User: My target is the addiction module toxin RelE from Rodentibacter, possibly just one domain of it: MSWRQSLAWNIKFLPSAVKEFKKLDKTTSARIFSYLREVAKLDDPTMRGKGLTGNLAGYWRYRIGDYRVITQLQNGEMIITVIKINHRSKVYEKV
My starting binder is this antibody Fv: VH: EVQLVESGGGLVQPGGSLRLSCAASGFTFSSRKMHWVRQAPGKGLEWVAYINPYGDYTSYADSVKGRFTISADTSKNTAYLQMNSLRAEDTAVYYCAREGRGLLFAMEYWGQGTLVTVSS VL: DIQMTQSPSSLSASVGDRVTITCRASQSIGNYLAWYQQKPGKAPKLLIYSATTLLSGVPSRFSGSRSGTDFTLTISSLQPEDFATYYCQQGNYSTRLYTFGQGTKVEIK

Backbone model:
Amino acid sequence: MSWRQSLAWNIKFLPSAVKEFKKLDKTTSARIFSYLREVAKLDDPTMRGKGLTGNLAGYWRYRIGDYRVITQLQNGEMIITVIKINHRSKVYEKV
Amino acid sequence: EVQLVESGGGLVQPGGSLRLSCAASGFTFSSRKMHWVRQAPGKGLEWVAYINPYGDYTSYADSVKGRFTISADTSKNTAYLQMNSLRAEDTAVYYCAREGRGLLFAMEYWGQGTLVTVSS
Amino acid sequence: DIQMTQSPSSLSASVGDRVTITCRASQSIGNYLAWYQQKPGKAPKLLIYSATTLLSGVPSRFSGSRSGTDFTLTISSLQPEDFATYYCQQGNYSTRLYTFGQGTKVEIK
Repeated sequence: MSWRQSLAWNIKFLPSAVKEFKKLDKTTSARIFSYLREVAKLDDPTMRGKGLTGNLAGYWRYRIGDYRVITQLQNGEMIITVIKINHRSKVYEKV
Repeated sequence: EVQLVESGGGLVQPGGSLRLSCAASGFTFSSRKMHWVRQAPGKGLEWVAYINPYGDYTSYADSVKGRFTISADTSKNTAYLQMNSLRAEDTAVYYCAREGRGLLFAMEYWGQGTLVTVSS
Repeated sequence: DIQMTQSPSSLSASVGDRVTITCRASQSIGNYLAWYQQKPGKAPKLLIYSATTLLSGVPSRFSGSRSGTDFTLTISSLQPEDFATYYCQQGNYSTRLYTFGQGTKVEIK
């Protein structure tokens, strides 16, 4: 292997996303975090989820049950930053 | 050291088929997108397809959809491009390429290319 | 579909000149743009990823910049070994499609 090491992606939350995460019931927050940890084990986190367009171009969205987790993938640094956690019924909120 | 070696190019008649191979070494094959990129003589680069072998996810350029199939055998560290219904405009050097670790959407490693000629 | 319009298609310059190559994306692609150098008979070589980040080992005379959907590769002082064709490339994270510009051939006078 070359000088680059094979490492999992690190998960970070913006402060506002931490607040949103803490408002979830225990079962929901555990499901979301478990899903994100499985994504972070992938060398390519874009194997799951979908890239957003328009005014959200550059963000990556994951679906866990009725929730949408908006992230930014920090290329080169291998960081997944959780920007926003929305219930599916709140489709009008922006990141 | 990451190495990519293409093989399987050659002369084929229009309507024919050919299978290209890309043998990879020096990395965990299933962890990265593998691409095929072609270049017609005297022309620019054209992306053809990718596969992510971990999840069996694929994507194709419109110019080859329905005619080309990308696949992988992770036990052999090899990606394949099955090319069917070949046309003269498919004549090109075919490169395989791999995205770099942490370099999403950028192809850091390239093979030497294999020539495919489609001619009557 | 995202198209990458690269200009100029060719240029001639002298050693030491500042060279600028431009790519325009047909829609927003964020910073997911790469620049490649290709010499005759060789595979392309990655120079820049994420629009502005030099790959390790690439000479510092190469730089990339972005203004909206316009992207620029600059060679601050052209060297004889920089004779090559340069390509931009986007990877579309939303459609999972990849597109190269048509290339810019740089000839040294």
Where do they meet?

Advisor: In the model, heavy CDR-H1 faces the target's acidic Asp43 and Asp44, and CDR-H2 covers Met47. CDR-H3 reaches Trp9, Leu73, Asn75, Gly76 and the target's N-terminal stretch, while light CDR-L3 lies near Gly49, Gly58 and Trp60.

Binder residues are marked heavy or light, and all others are the target's. Numbering is sequential along each chain rather than by an antibody scheme. Both the structures and the changes in binding are computed predictions, unconfirmed by measurement. Each variant is built on and compared with the incumbent, the best design so far.

User: Does light Arg96Ile compromise recognition of the target?

Advisor: Yes, recognition is predicted to suffer. This CDR-L3 arginine hydrogen-bonds to the backbone of target Gly49, which an isoleucine side chain cannot do. That may be the cost, although the variant has no reliable modelled placement.

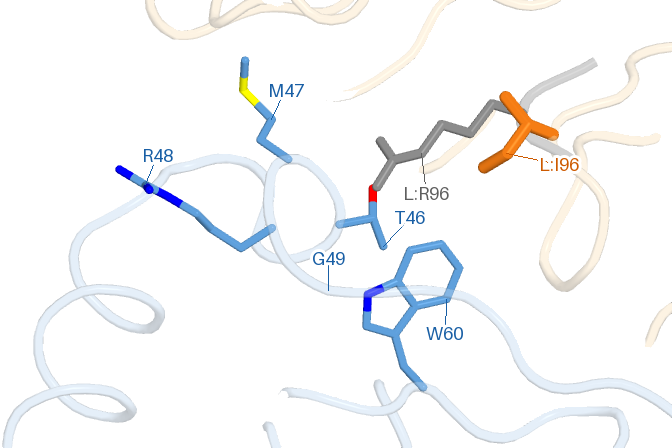
Light Arg96Ile near target Gly49 and Trp60, with the old side chain gray, the new one orange and target residues blue. Throughout, dashed lines are the polar contacts of just the one model drawn; the text goes by what most predictions agree on, which may be fewer bonds.

User: Describe how the heavy Ser31Tyr variant binds compared with the incumbent.

Advisor: It is predicted to bind more weakly. This CDR-H1 serine only grazes target Asp43 and Asp44. A large ring might crowd that acidic patch, but its position is too uncertain to tell.

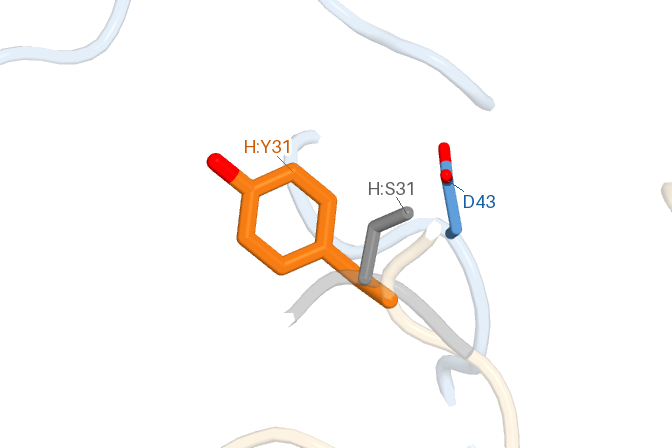
Heavy Ser31Tyr beside target Asp43.

User: After heavy Arg101Val, does the antibody bind more or less avidly?

Advisor: Far less avidly, the prediction says. The CDR-H3 arginine hydrogen-bonds to the backbone of target Gln5 and Leu7 and lies against those residues, Ser6 and Met78. No dependable structure emerges for valine, which presumably lacks both the reach and the hydrogen-bond donors.

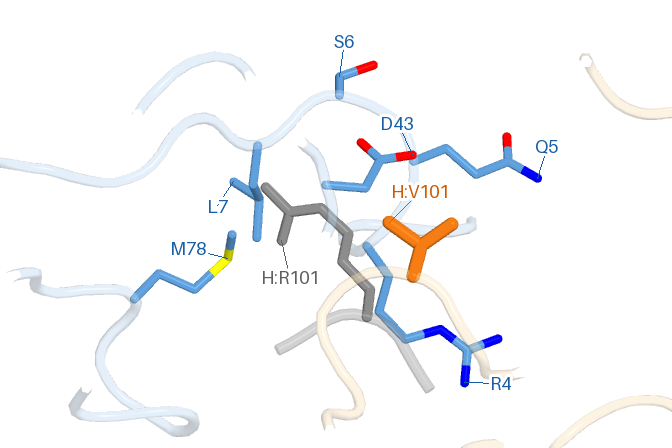
Heavy Arg101Val with target Gln5, Ser6, Leu7 and Met78.

User: Does light Arg96Met strengthen or weaken the complex?

Advisor: It weakens the predicted complex and leaves its geometry uncertain. Methionine is long and flexible, yet like isoleucine it cannot donate the hydrogen bond to target Gly49. Length alone seems insufficient.

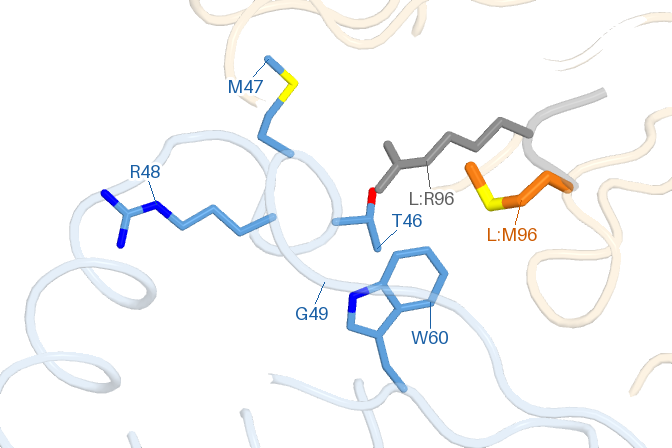
Light Arg96Met near target Gly49 and Trp60.

User: Before I put heavy Gly55Ser/light Arg96Tyr on the order sheet, does it hurt binding?

Advisor: Yes, predicted binding suffers. Heavy Gly55, in CDR-H2, has no steady target contact, while light Arg96 again gives up its bond to Gly49. The other replacements make that loss the likelier cause, but the mutations come together and the new contacts are unresolved.

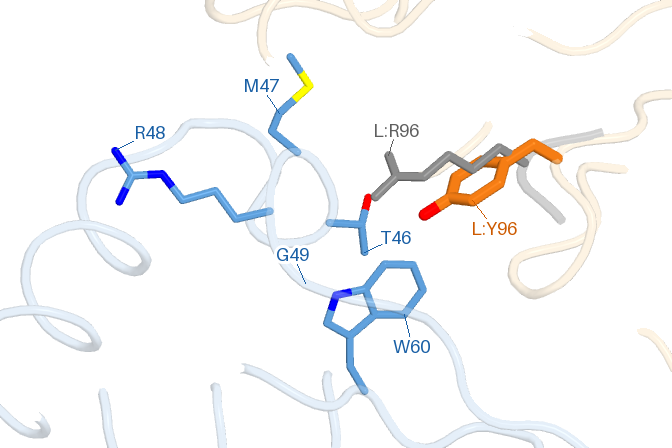
Light Arg96Tyr near target Gly49 and Trp60.

User: Does heavy Phe27Thr/heavy Gly100Ala compromise recognition?

Advisor: Yes, severely, according to the prediction. Heavy Phe27 in CDR-H1 makes no lasting target contact, and heavy Gly100 in CDR-H3 merely brushes Arg4, so contacts do not explain it. Either mutation might alter a loop's shape, but the variant cannot be placed with confidence.

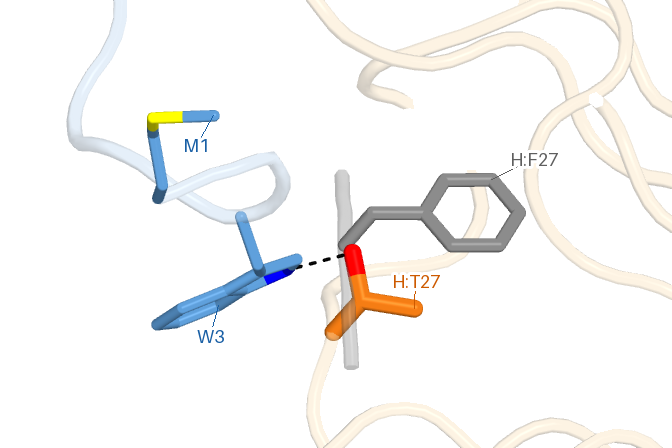
Heavy Phe27Thr with target Met1 and Trp3.

User: Describe how heavy Glu108Asp binds relative to the incumbent.

Advisor: More weakly, as computed. This CDR-H3 glutamate forms a salt bridge with target Arg4. Aspartate keeps the charge but is one carbon shorter, so it may fall short; there is no trustworthy structure to check.

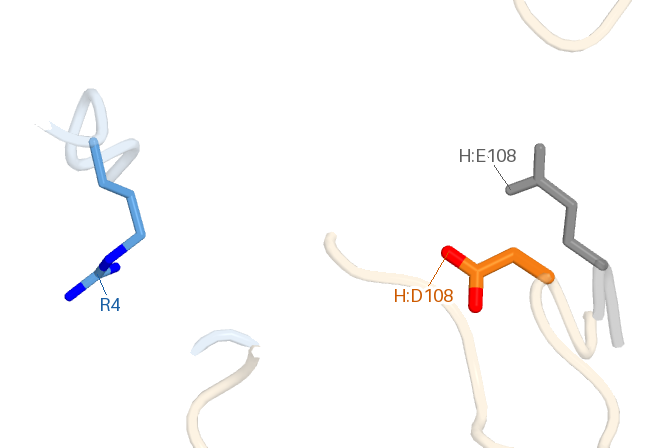
Heavy Glu108Asp beside target Arg4.

User: After light Tyr49Phe, is binding more or less avid?

Advisor: Apparently neither; predicted binding is about the same. This framework tyrosine rests on target Gly76, and phenylalanine rests on both Asn75 and Gly76, suggesting the hydroxyl is dispensable. Heavy Tyr54 also gains packing and a hydrogen bond with Arg48, without clear benefit. The starting design remains the incumbent.

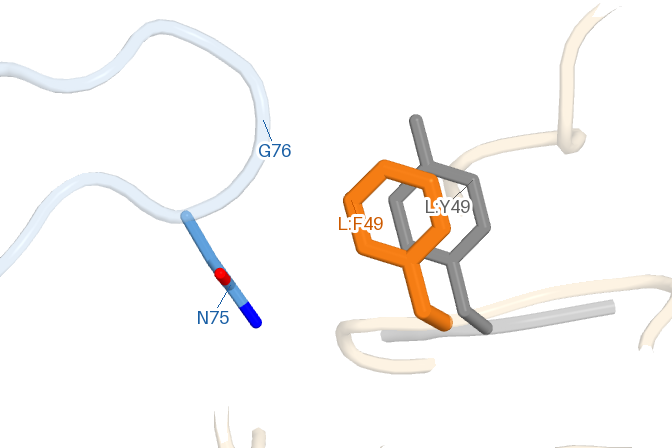
Light Tyr49Phe beside target Asn75 and Gly76.

User: Does heavy Asn52Tyr strengthen or weaken the complex?

Advisor: It is predicted to strengthen it, and becomes the incumbent. The CDR-H2 asparagine packs against target Met47, whereas tyrosine covers Asp44 too. Elsewhere, light Tyr93 gains a hydrogen bond to the Leu52 backbone but stops packing against Gly58, and heavy Lys33 loses its hydrogen bond to Thr46. The ring's broader coverage plausibly helps outweigh those losses.

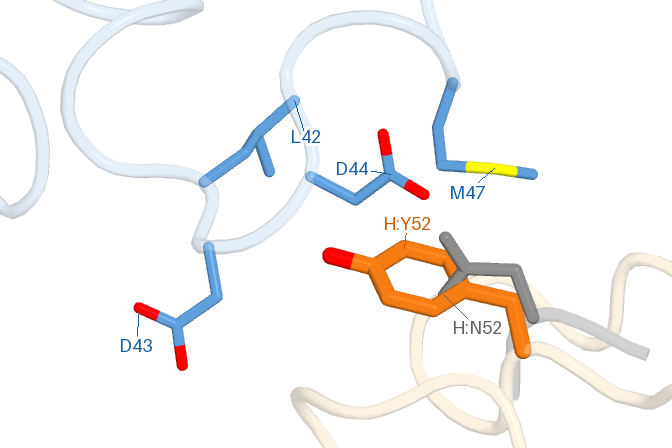
Heavy Asn52Tyr with target Asp44 and Met47.

User: Before I order heavy Gly102Phe, does it hurt binding?

Advisor: Yes, predicted binding suffers greatly. This CDR-H3 glycine makes a backbone-to-backbone hydrogen bond with target Gly76. So close an approach may leave no room for a ring, and the variant has no convincing placement.

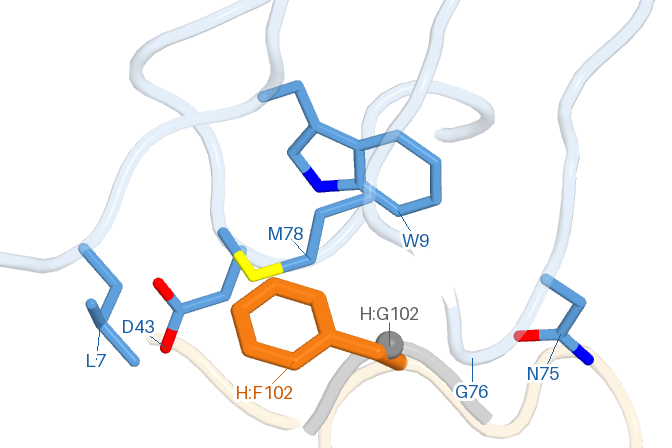
Heavy Gly102Phe among target Trp9, Asn75, Gly76 and Met78.

User: Does heavy Gly102Asn compromise recognition?

Advisor: Yes, the predicted loss is again large, and the structure again uncertain. Since a smaller, polar residue also fails, the backbone pairing with Gly76 probably depends on glycine's minimal size or conformational freedom.

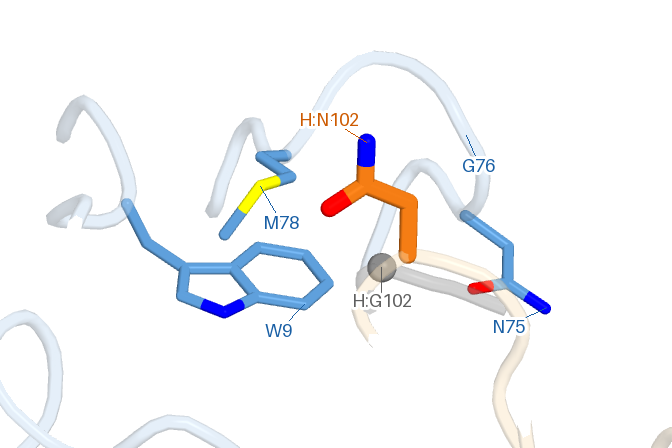
Heavy Gly102Asn among target Trp9, Asn75, Gly76 and Met78.

User: Describe how light Ser28Arg binds compared with the incumbent.

Advisor: It is expected to bind more tightly, and is carried forward with heavy Asn52Tyr. The CDR-L1 serine skims target Gly54 and Ala57, and arginine skims Asn55 as well. Such faint contacts do not explain the gain.

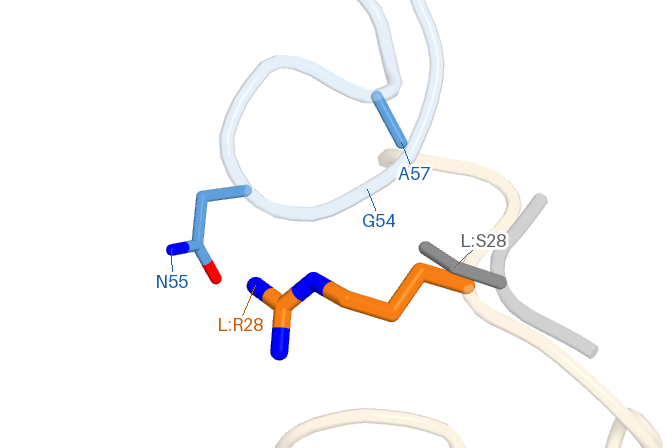
Light Ser28Arg near target Gly54, Asn55 and Ala57.

User: After light Tyr32Phe/light Tyr93Gly, does it bind more or less avidly?

Advisor: More avidly, by prediction, so both mutations join the incumbent. In CDR-L1, light Phe32 keeps the tyrosine's contact with target Gly58 and adds Asn75. In CDR-L3, light Tyr93 lies against Gly51, Leu52, Ala57, Gly58 and Trp60 and hydrogen-bonds to the Leu52 and Gly58 backbone; glycine only brushes Gly51 and Trp60.

Meanwhile, heavy Phe105 gains packing against Trp60, and heavy Tyr54 leaves Leu42. Removing one ring may let another settle in, but neither mutation can be credited alone.

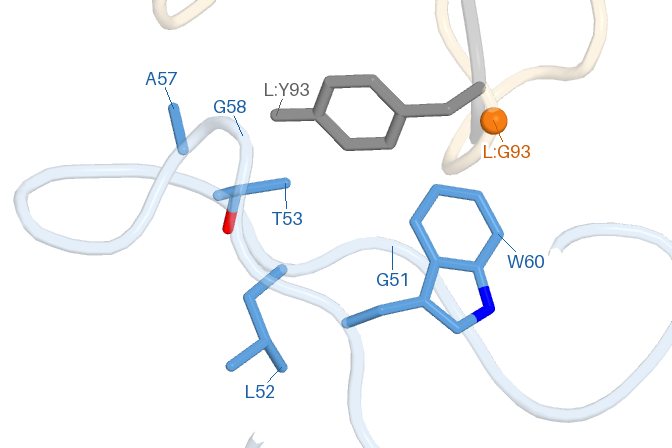
Light Tyr93Gly with target Gly51, Leu52, Gly58 and Trp60.

User: Does heavy Gly55Glu/heavy Thr58Ile strengthen or weaken the complex?

Advisor: Neither, as modelled, so the incumbent stays. Both CDR-H2 positions start without steady target contact. The glutamate gains a salt bridge with Arg48, while the isoleucine stays unengaged. That bridge may only repay the cost of taking its charges out of water.

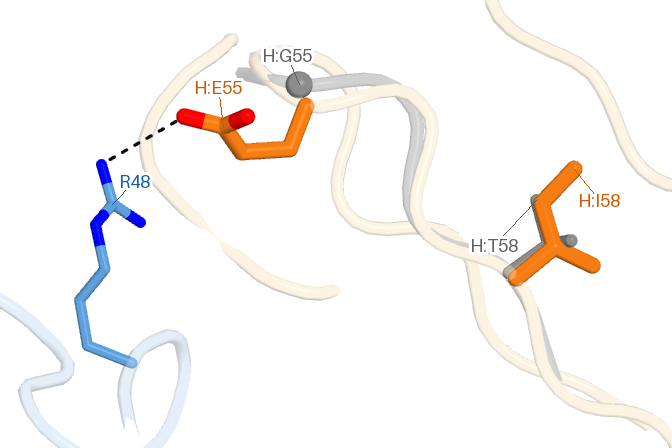
Heavy Gly55Glu/heavy Thr58Ile with target Arg48.

User: Before heavy Tyr54Gly/heavy Gly55Glu goes on the order sheet, does it hurt binding?

Advisor: No, it is predicted to be essentially neutral, and is not kept. Heavy Tyr54 only grazes target Arg48; glycine gives that up while the glutamate bridges to Arg48. The effects could cancel, or both could be small.

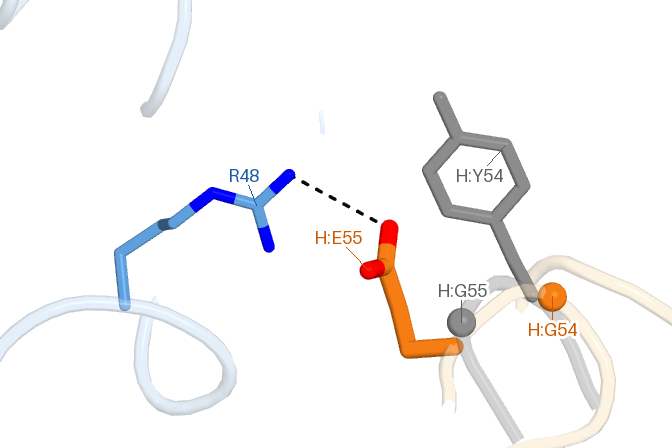
Heavy Tyr54Gly/heavy Gly55Glu with target Arg48.

User: Does heavy Phe105Lys compromise recognition?

Advisor: Yes, predicted recognition is badly compromised. The CDR-H3 ring sits against target Thr46 and Trp60. Lysine instead forms a salt bridge with Asp44 and a hydrogen bond with Thr46, and the antibody shifts. Heavy Lys33, Tyr52 and Tyr57 gain contacts, but Asp43 loses its hydrogen bond with heavy Ser31, packing with heavy Arg32 and salt bridge with heavy Arg101. The new contacts apparently cannot make up for the lost ring and the displacement.

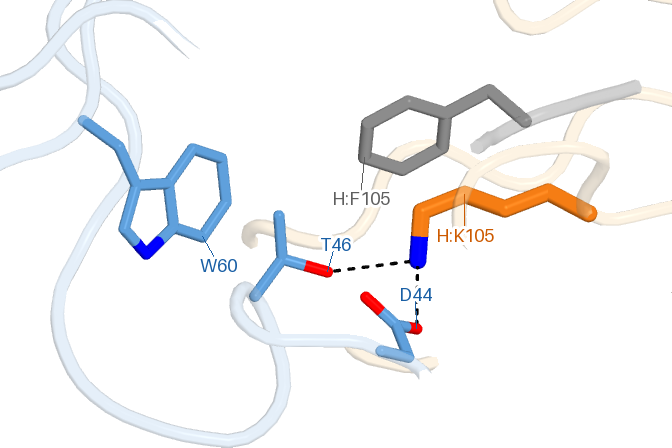
Heavy Phe105Lys with target Asp44, Thr46 and Trp60.

User: Describe how light Gly93Ile binds compared with the incumbent.

Advisor: It is predicted to bind far more weakly. Where glycine skims target Gly51 and Trp60, isoleucine presses against Thr46 and Trp60. Heavy Phe105 loses Trp60, and packing against Asp43 passes from heavy Arg32 to heavy Ser31. Isoleucine may compete with heavy Phe105 for space, and its branching near the backbone may fit less well than the earlier tyrosine.

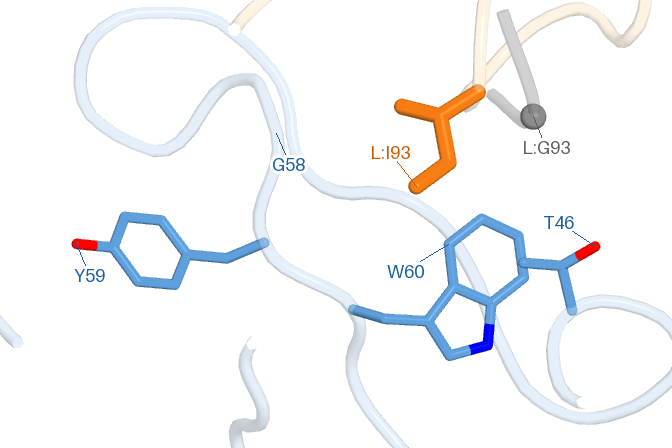
Light Gly93Ile with target Thr46, Gly58 and Trp60.

User: After heavy Thr58Ile alone, is binding more or less avid?

Advisor: Apparently neither; computed binding looks unchanged, and the incumbent stays. Neither side chain makes steady contact with the target, which fits that result.

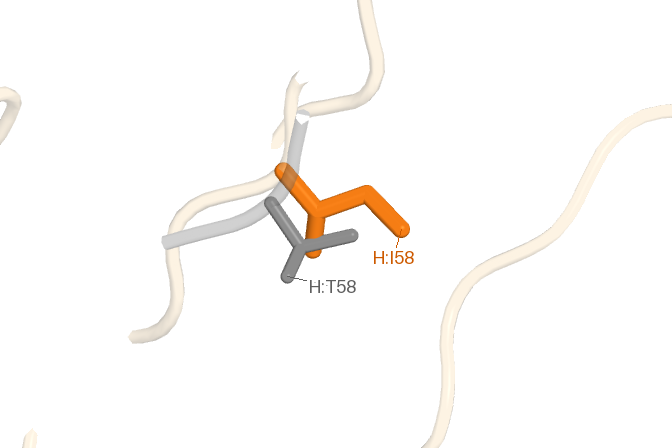
Heavy Thr58Ile, with no target residue near enough to draw.

User: Which design comes out best?

Advisor: The one with heavy Asn52Tyr/light Ser28Arg/light Tyr32Phe/light Tyr93Gly. It is predicted to bind far better than the start, with a confidently modelled interface.
Its sequence is: VH: EVQLVESGGGLVQPGGSLRLSCAASGFTFSSRKMHWVRQAPGKGLEWVAYIYPYGDYTSYADSVKGRFTISADTSKNTAYLQMNSLRAEDTAVYYCAREGRGLLFAMEYWGQGTLVTVSS VL: DIQMTQSPSSLSASVGDRVTITCRASQRIGNFLAWYQQKPGKAPKLLIYSATTLLSGVPSRFSGSRSGTDFTLTISSLQPEDFATYYCQQGNGSTRLYTFGQGTKVEIK

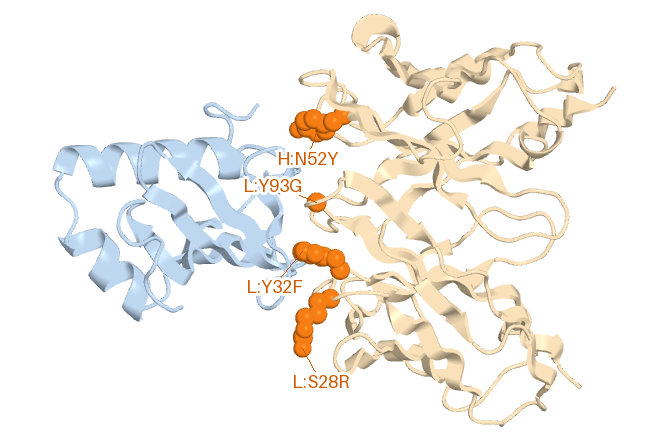
The final complex, with the target pale blue, the binder pale orange and side chains that differ from the start as orange spheres.

User: What does this target want from a binder?

Advisor: The predictions favor a close-fitting CDR-H3. That means glycine at heavy 102 against target Gly76, backbone hydrogen bonds from heavy Leu103 and heavy Leu104 to Asn75, and hydrophobic side chains: heavy Leu104 on Trp9 and Leu73, and heavy Phe105 on Thr46 and Trp60. Positive side chains at heavy 32, 33 and 101 meet Asp43 and Asp44, though of these only heavy 101 is varied.

Around that core, they favor tyrosine at heavy 52 over Met47, rings at light 32 and 49 beside Asn75, and glycine at light 93 together with light Phe32. They also prefer arginine at light 28 and 96 and glutamate at heavy 108, although none is a firm contact in the final model.

They disfavor adding a side chain at heavy 102, lysine at heavy 105, valine at heavy 101, isoleucine at light 93, tyrosine at heavy 31, and heavy Phe27Thr/heavy Gly100Ala. A salt bridge to Arg48 brings no clear predicted gain, and extra contacts seem not to pay when they disturb the packing on Trp60.